Target, toxin CcdB from Betaproteobacteria: MAQYDVFANPSASSAAGIPYVVVIQSDLLDALATRLTLPLARLDFAGKVPAKLCPVVTVKGQRLNALAHYASPLPARLLRQPVDNVAEQAGVLVAALDVVLSGV

Starting antibody Fv, with heavy (H:) and light (L:) chains each numbered sequentially: VH: QVQLVQSGAEVKKPGASVKVSCKASGYTPPWFDIHWVRQAPGQGLEWMGRIFPAFGNTKYAPRLQDRVTMTRDTSTSTVYMELSSLRSEDTAVYYCARDDFGDGDYWGQGTTVTVSS VL: DVVMTQSPLSLPVTLGQPASISCKSSQSLVNDSGQIFLNWFQQRPGQSPRRLIYEGSYRSSGVPDRFSGSGSGTDFTLKISRVEAEDVGVYYCMQMLYSPFTFGQGTRLEIK

Co-folded model of the target and the binder:
């Protein structure tokens, strides 16, 4: 498991609207039992969202909104097989987290 | 951990409506959904629909779609299921349930709704 | 709707003996990523249901290791390696890939 790894949403019931989660937690914190994640939602699922707070990322060719204000810890044991890694798109995710912290 | 506490039993006449509440306590990511499932006396389980409390989005079983409405109040961590135009076959125990990431699930204690003809 | 068919519907078992419950779906419950959308639930007499198995084979937290799930596609099995008195109840499979989500008819497990 690495930072910016993308996993299938471990909640099967919510997966239709939120197919994936992305790990934003640093690899330096890999001894912890949890990983801080962002839900990656289908563009039509969350309605209109603020662009900087909820940037578009591409996972396996699918465009999704990363919902930074819903950053959530998940147990590391549920994050079994990564399906993608979006480190090359990290800049928009970090900027979204900055909006969470600063409001701007 | 998460607990789901439902409103009390109800007795209704045919044609009336019922609104059942389900209050959650404890932590779950706000983008997870809550499901409603009912069980008629001596029968199996029937999925009624789900709501994502953070978004308000709903999905209903097609055979109930015209009569069911699910809503939420985020300030009280409560979701509601309202079933209108009640019939005797709507007599059942109504459950709310939430997924806990594969660590398990949480079910409310159930709410008995009796529709007497 | 996806039809979920359980067998047997009634399952008398001697304490300490194994039990096996079959669940068959009218459509594959595996998505393009290989994820399995089949859960198993237990409902003890007078209680709310609880989930035993998710994604076909993973035990929920707090579920004894005598419970195991297997299968893929359309054909799934729940096994109890050694039945205990507290295992009495009704067991349901449920698919969560296609809306509306649907349960099997239930299998009533009893101690004979």
């Amino acid at each position: 498991m690495a930072q910016y790894d993308v996993f299938a949403n471990p909640s099967a019931s919510s997966a239709a609207g939120i197919p994936y989660v992305v790990v934003i937690q640093s690899d330096l914190l890999d001894a912890l039992a949890t990983r801080l994640t962002l839900p990656l939602a289908r563009l039509d699922f969350a309605g209109k969202v603020p662009a900087k707070l909820c940037p578009v990322v591409t996972v396996k060719g699918q465009r999704l909104n990363a919902l930074a204000h819903y950053a959530s810890p998940l147990p590391a044991r549920l994050l079994r097989q990564p399906v993608d890694n979006v480190a090359e798109q990290a800049g928009v995710l970090v900027a979204a987290l900055d909006v969470v912290l600063s409001g701007v | 951990q998460v607990q789901l506490v439902q409103s009390g039993a109800e007795v209704k006449k045919p044609g009336a409506s019922v609104k059942v509440s389900c209050k959650a306590s404890g932590y779950t990511p706000p983008w997870f959904d809550i499901h409603w499932v009912r069980q008629a006396p001596g029968q199996g389980l029937e999925w009624m629909g789900r709501i994502f409390p953070a978004f308000g989005n709903t999905k209903y079983a097609p055979r109930l779609q015209d009569r069911v409405t699910m809503t939420r109040d985020t300030s009280t961590s409560t979701v509601y299921m309202e079933l209108s135009s009640l019939r005797s076959e709507d007599t059942a125990v109504y459950y709310c349930a939430r997924d806990d990431f594969g660590d398990g699930d949480y079910w409310g204690q159930g709410t008995t709704v009796t529709v007497s003809s | 709707d996806v039809v979920m068919t359980q067998s047997p519907l009634s399952l008398p078992v001697t304490l300490g003996q194994p039990a096996s419950i079959s669940c068959k779906s009218s459509q594959s419950l595996v998505n393009d990523s290989g994820q399995i959308f089949l859960n198993w639930f237990q409902q003890r007499p007078g209680q709310s249901p609880r989930r035993l198995i998710y994604e076909g084979s993973y035990r929920s937290s707090g579920v004894p290791d005598r419970f195991s799930g297997s299968g893929s596609g359309t054909d799934f099995t729940l096994k109890i390696s050694r039945v205990e008195a507290e295992d009495v109840g009704v067991y349901y499979c449920m698919q969560m890939l296609y809306s509306p989500f649907t349960f099997g008819q239930g299998t009533r497990l009893e101690i004979k």

All structures and outcomes below are computed rather than measured, and real binding may differ.

## Design 1

The L:Ser33Asp variant is predicted to be a stronger binder than the starting Fv, which cannot be placed reliably on the target. In CDR-L1, the aspartate hydrogen-bonds to target Tyr20, rests against it and forms a salt bridge with target Lys60. This charge pairing, unavailable to serine, probably helps anchor the loop. The variant becomes the working design.

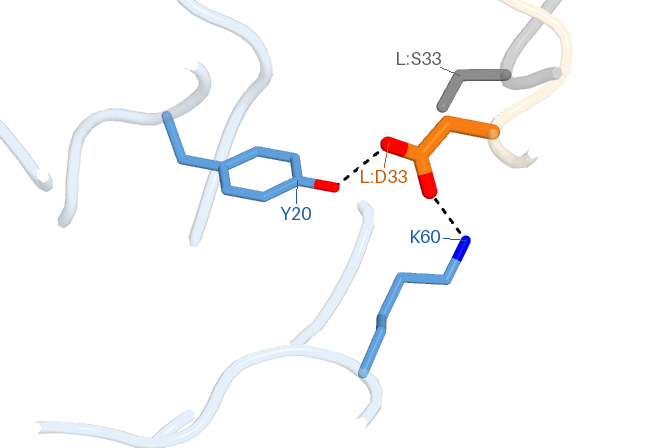
L:Ser33Asp with target Tyr20 and Lys60, showing the old side chain in gray, the new in orange and target residues in blue. In every panel, a dashed line is a polar contact in that particular model; some don't hold up in repeat predictions, and the text doesn't count them.

## Design 2

Variant H:Phe32Leu gives a large predicted affinity gain over the working design. The CDR-H1 phenylalanine lies against target Ser11, whereas leucine only grazes Ser11 and Ser14. Meanwhile, H:Trp31 trades packing against target Ser72 for Asn9, and H:Phe101 reaches Ser11. The smaller side chain may therefore help by letting its neighbors settle. The substitution is kept.

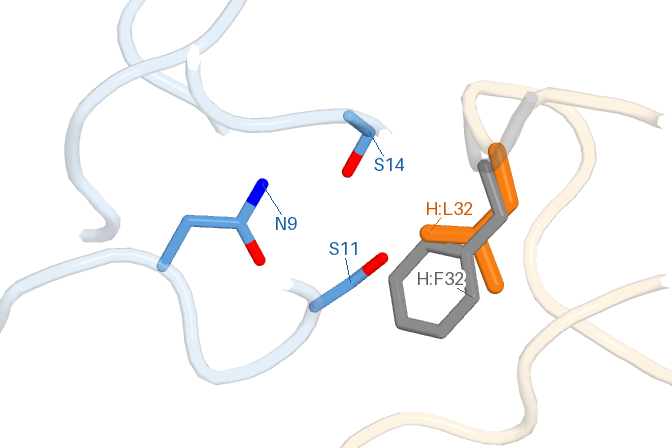
H:Phe32Leu with target Asn9, Ser11 and Ser14.

## Design 3

With H:Gly102Tyr and L:Asp33Leu together, the Fv is expected to bind much worse. In CDR-H3, tyrosine presses against target Pro10 and Leu78, which glycine only brushes. Leucine meets target Pro19 and Tyr20 but gives up the Tyr20 hydrogen bond and Lys60 salt bridge. Those polar losses plausibly contribute, although the two effects cannot be separated. Neither substitution is kept.

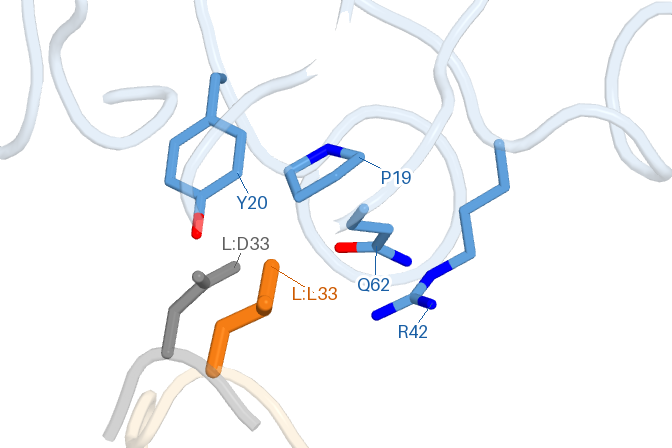
L:Asp33Leu with target Pro19, Tyr20, Arg42 and Gln62, the old binder overlaid on the new pose.

## Design 4

The H:Trp31His variant is modelled as a far weaker binder than the working design. This CDR-H1 tryptophan contacts target Asn9, Ile18, Val21, Pro39 and Tyr70, and hydrogen-bonds to Ser72 and the Tyr70 backbone. Histidine retains only Ile18 and Pro39, and is probably too small and polar for this largely hydrophobic patch. Tryptophan stays.

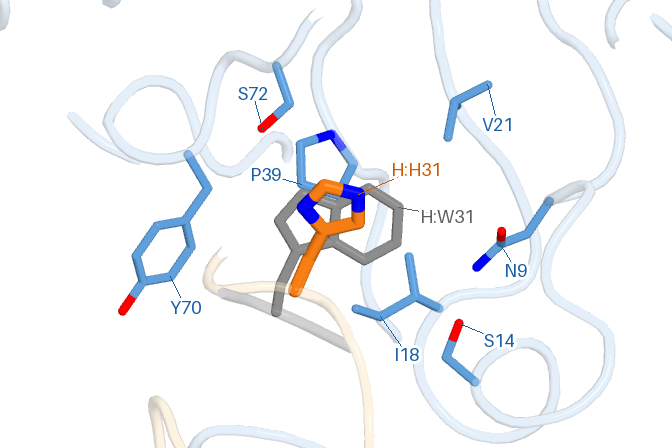
H:Trp31His with target residues including Ile18, Val21, Pro39, Tyr70 and Ser72.

## Design 5

Variant H:Phe52Asn plus H:Phe101Met yields a large computed affinity gain. In CDR-H2, asparagine keeps contact with target Phe45 and releases Ser14. In CDR-H3, methionine keeps target Ser11 and Leu74 and releases Pro10 and Leu78. New hydrogen bonds link H:Asp33 to target Ser14, and both H:His35 and H:Asp99 to target Ser13. Removing aromatic bulk may let these serines seat better, but neither substitution can be credited alone. Both enter the working design.

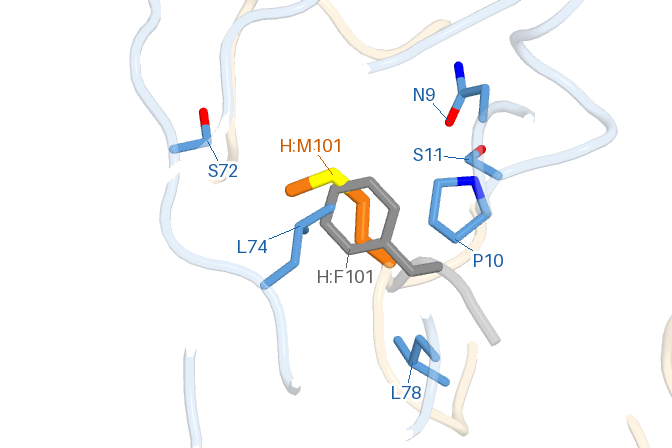
H:Phe101Met with target residues including Pro10, Ser11, Leu74 and Leu78.

## Design 6

With H:Gly102Tyr and L:Tyr58Leu, the Fv is predicted to bind worse. Where glycine scarcely reaches target Leu78, tyrosine contacts Pro75 and hydrogen-bonds to the Pro73 backbone. The CDR-L2 leucine preserves packing against target Arg80, but L:Tyr54 loses its hydrogen bond to that arginine. Either substitution could be responsible, and both are dropped.

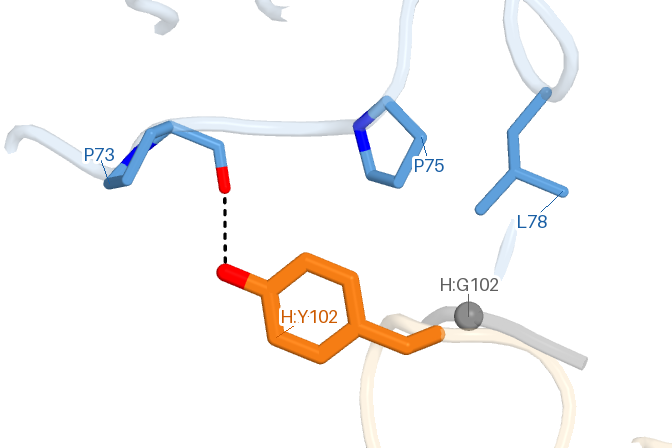
H:Gly102Tyr with target Pro73, Pro75 and Leu78.

## Design 7

The L:Gln35Trp variant is expected to be a much weaker binder than the working design. The CDR-L1 glutamine hydrogen-bonds to the backbone of target Asn9, while tryptophan instead leans on Ala8. L:Phe37 also loses target Ala15. A new salt bridge between L:Glu55 and target Arg80 apparently cannot offset these losses, and glutamine is retained.

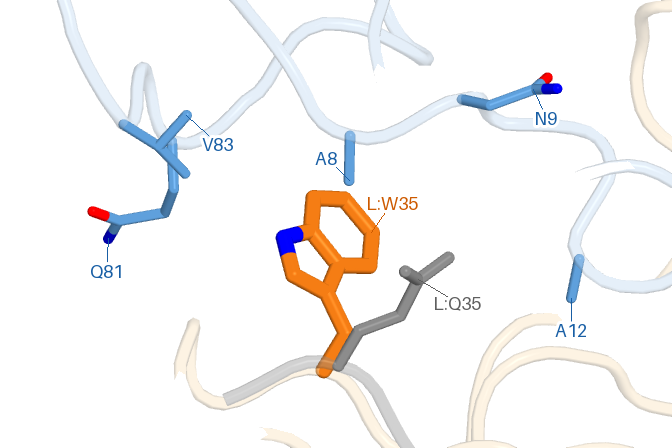
L:Gln35Trp with target residues including Ala8, Asn9 and Ala12.

## Design 8

Variant H:Asp103Glu leaves predicted affinity about level. Both acidic side chains form a salt bridge from CDR-H3 to target Arg77, whose flexibility probably accommodates the extra methylene. The working design keeps aspartate.

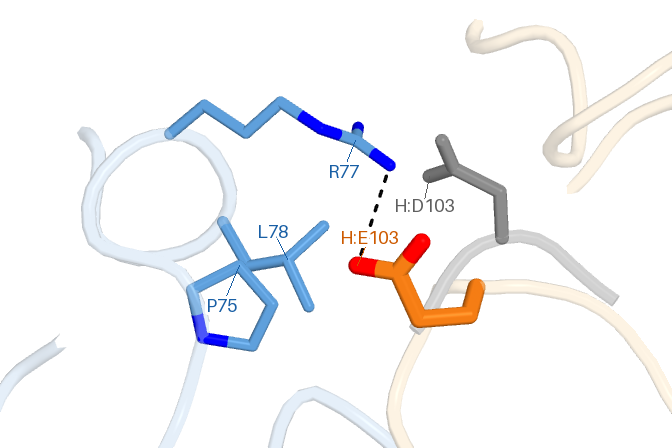
H:Asp103Glu with target Pro75, Arg77 and Leu78.

## Design 9

For H:Gly102Lys, the prediction is weaker binding. Lysine lies against target Pro10 and Leu78, where glycine only skims Leu78, so the contacts alone do not explain the decline. Together with both tyrosine designs, this suggests that the loop needs glycine's small size or backbone freedom. Glycine stays.

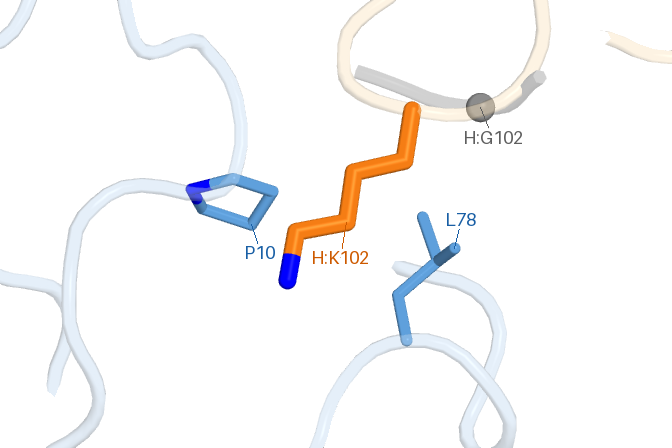
H:Gly102Lys with target Pro10 and Leu78, the old binder overlaid on the new pose.

## Design 10

The H:Asp33Ser variant is computed to be a weaker binder than the working design. This CDR-H1 position keeps its backbone hydrogen bond with target Ser14 but no longer packs against that residue. Serine may be too short to maintain the fit, and the substitution is set aside.

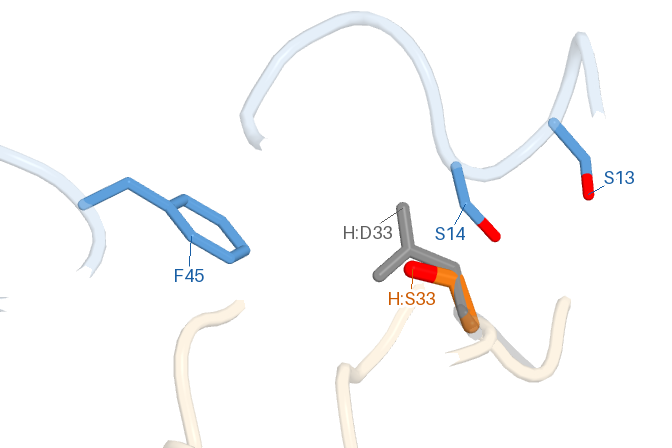
H:Asp33Ser with target Ser13, Ser14 and Phe45.

## Design 11

Variant H:Asn57Tyr brings a large predicted affinity loss. The CDR-H2 asparagine both touches target Phe45 and hydrogen-bonds to its backbone, whereas tyrosine keeps only the packing. Although H:Phe55 gains contact with target Tyr70, the compact amide's bond appears more valuable. Asparagine remains.

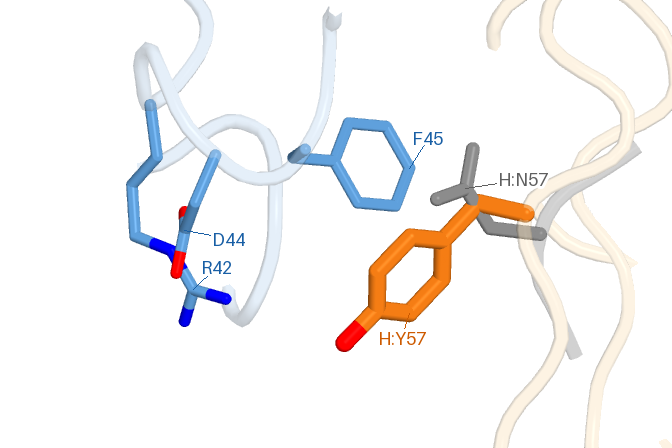
H:Asn57Tyr with target Arg42, Asp44 and Phe45.

## Design 12

With H:Asp99Thr, the Fv is expected to bind far worse. The CDR-H3 aspartate hydrogen-bonds to target Ser11 and Ser13, while threonine makes no stable contact. H:His35 also loses its hold on Ser13, and H:Asp33 switches its hydrogen bonding from Ser14 to Ser13. The carboxylate, a good acceptor for serine hydroxyls, probably organizes this network and is retained.

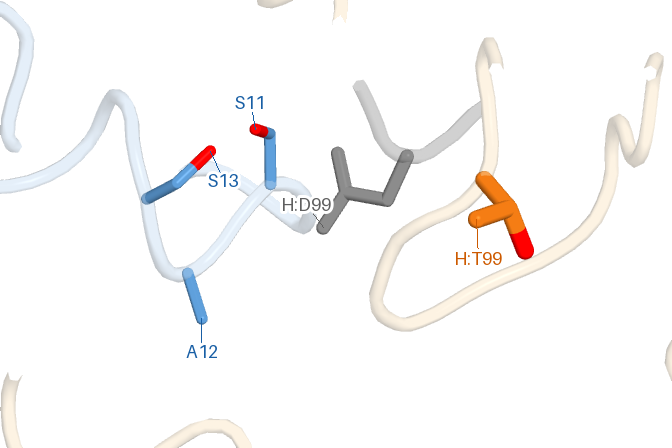
H:Asp99Thr with target Ser11, Ala12 and Ser13.

## Design 13

The L:Phe37Trp variant is modelled as a much weaker binder than the working design. Both rings cover target Ala12 and Ala15, and L:Met96 gains contact with Ala12. However, L:Asp33 loses its packing against target Tyr20, and L:Gln35 its bond to the Asn9 backbone. The larger indole may displace these CDR-L1 neighbors. Phenylalanine stays.

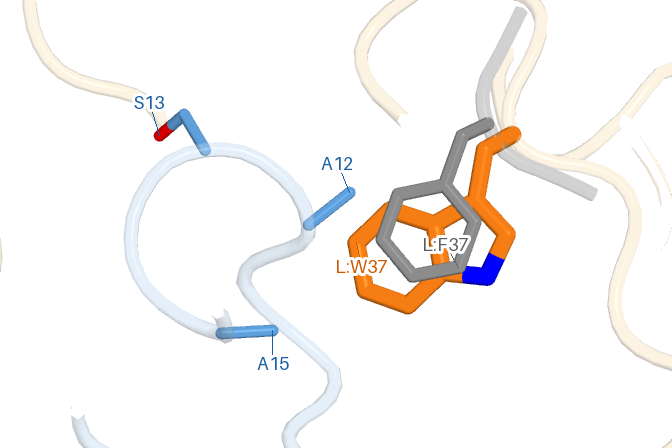
L:Phe37Trp with target Ala12, Ser13 and Ala15.

## Design 14

Variant H:Ala54Phe shows a computed affinity loss. Either CDR-H2 side chain contacts target Tyr70, and with phenylalanine, H:Pro29 gains target Ser72 while H:Trp31 gains Asn9 and Val21. These added contacts do not account for the result. Alanine is kept.

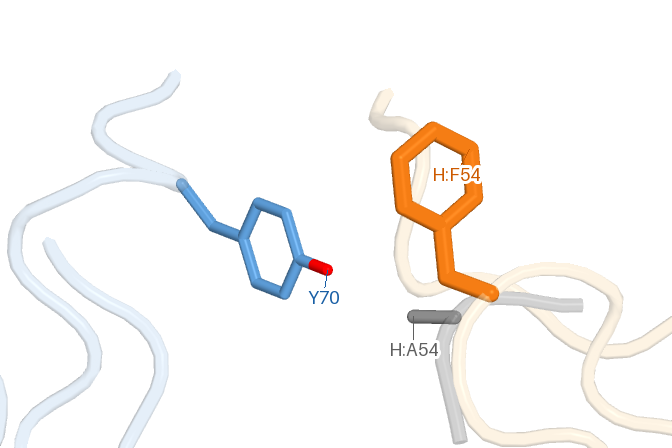
H:Ala54Phe with target Tyr70.

## Design 15

With H:Phe55Val and H:Asp103Trp, the Fv is predicted to bind about as well as the working design. In CDR-H2, valine retains target Phe45 but loses Ala46 and Leu67. Tryptophan exchanges the salt bridge with target Arg77 for packing against Pro75, and H:Trp31 gains contacts with target Val21 and the Tyr70 backbone. The substitutions may each be neutral or may cancel out, and neither is adopted.

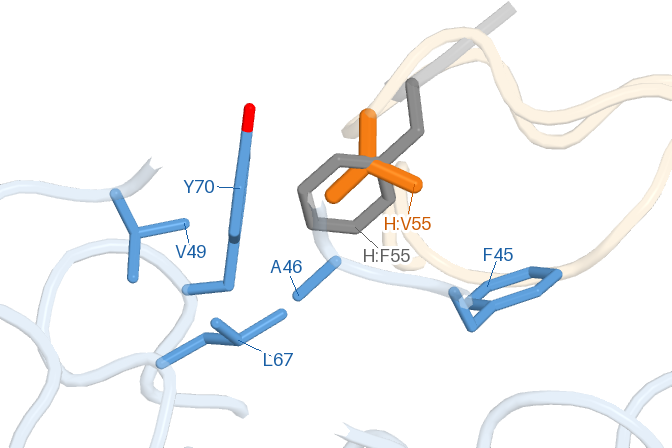
H:Phe55Val with target residues including Phe45, Ala46 and Leu67.

## Sequence and target preferences

The best design overall carries L:Ser33Asp, H:Phe32Leu, H:Phe52Asn and H:Phe101Met. It is predicted to bind far better than the starting Fv, through a confidently modelled interface.

Its sequence: VH: QVQLVQSGAEVKKPGASVKVSCKASGYTPPWLDIHWVRQAPGQGLEWMGRINPAFGNTKYAPRLQDRVTMTRDTSTSTVYMELSSLRSEDTAVYYCARDDMGDGDYWGQGTTVTVSS VL: DVVMTQSPLSLPVTLGQPASISCKSSQSLVNDDGQIFLNWFQQRPGQSPRRLIYEGSYRSSGVPDRFSGSGSGTDFTLKISRVEAEDVGVYYCMQMLYSPFTFGQGTRLEIK

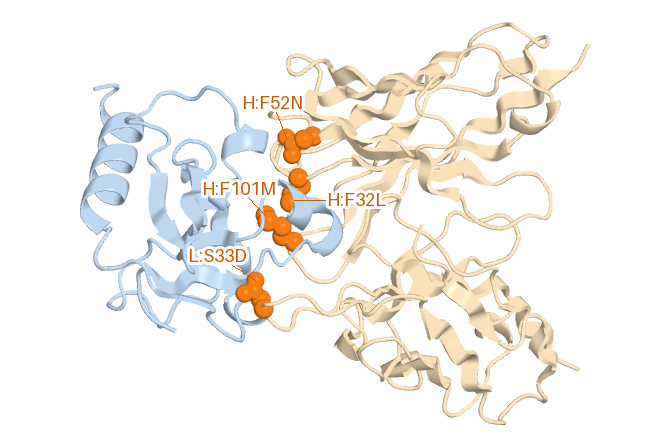
The whole complex, with the target pale blue, the binder pale orange and side chains that differ from the start as orange spheres.

The predictions favor a polar network around target Ser11, Ser13 and Ser14, built from H:Asp99, H:Asp33 and H:His35, beside a large aromatic, H:Trp31, on target Ile18, Pro39 and Tyr70. They also favor amides at H:Asn57 and L:Gln35 to bond with the target backbone, an acid at L:Asp33 for target Tyr20 and Lys60, and the modest ring of L:Phe37 over target Ala12 and Ala15.

Elsewhere, predicted binding benefits from less bulk: H:Leu32 and the pair H:Asn52 and H:Met101 outperform phenylalanines, while H:Ala54 and H:Gly102 are best left small. H:Asp103 appears more tolerant of change. The substitutions to avoid are those that shrink H:Trp31, enlarge L:Phe37, remove the carboxylates facing the target serines, or trade a hydrogen bond to the target backbone for a bulky ring.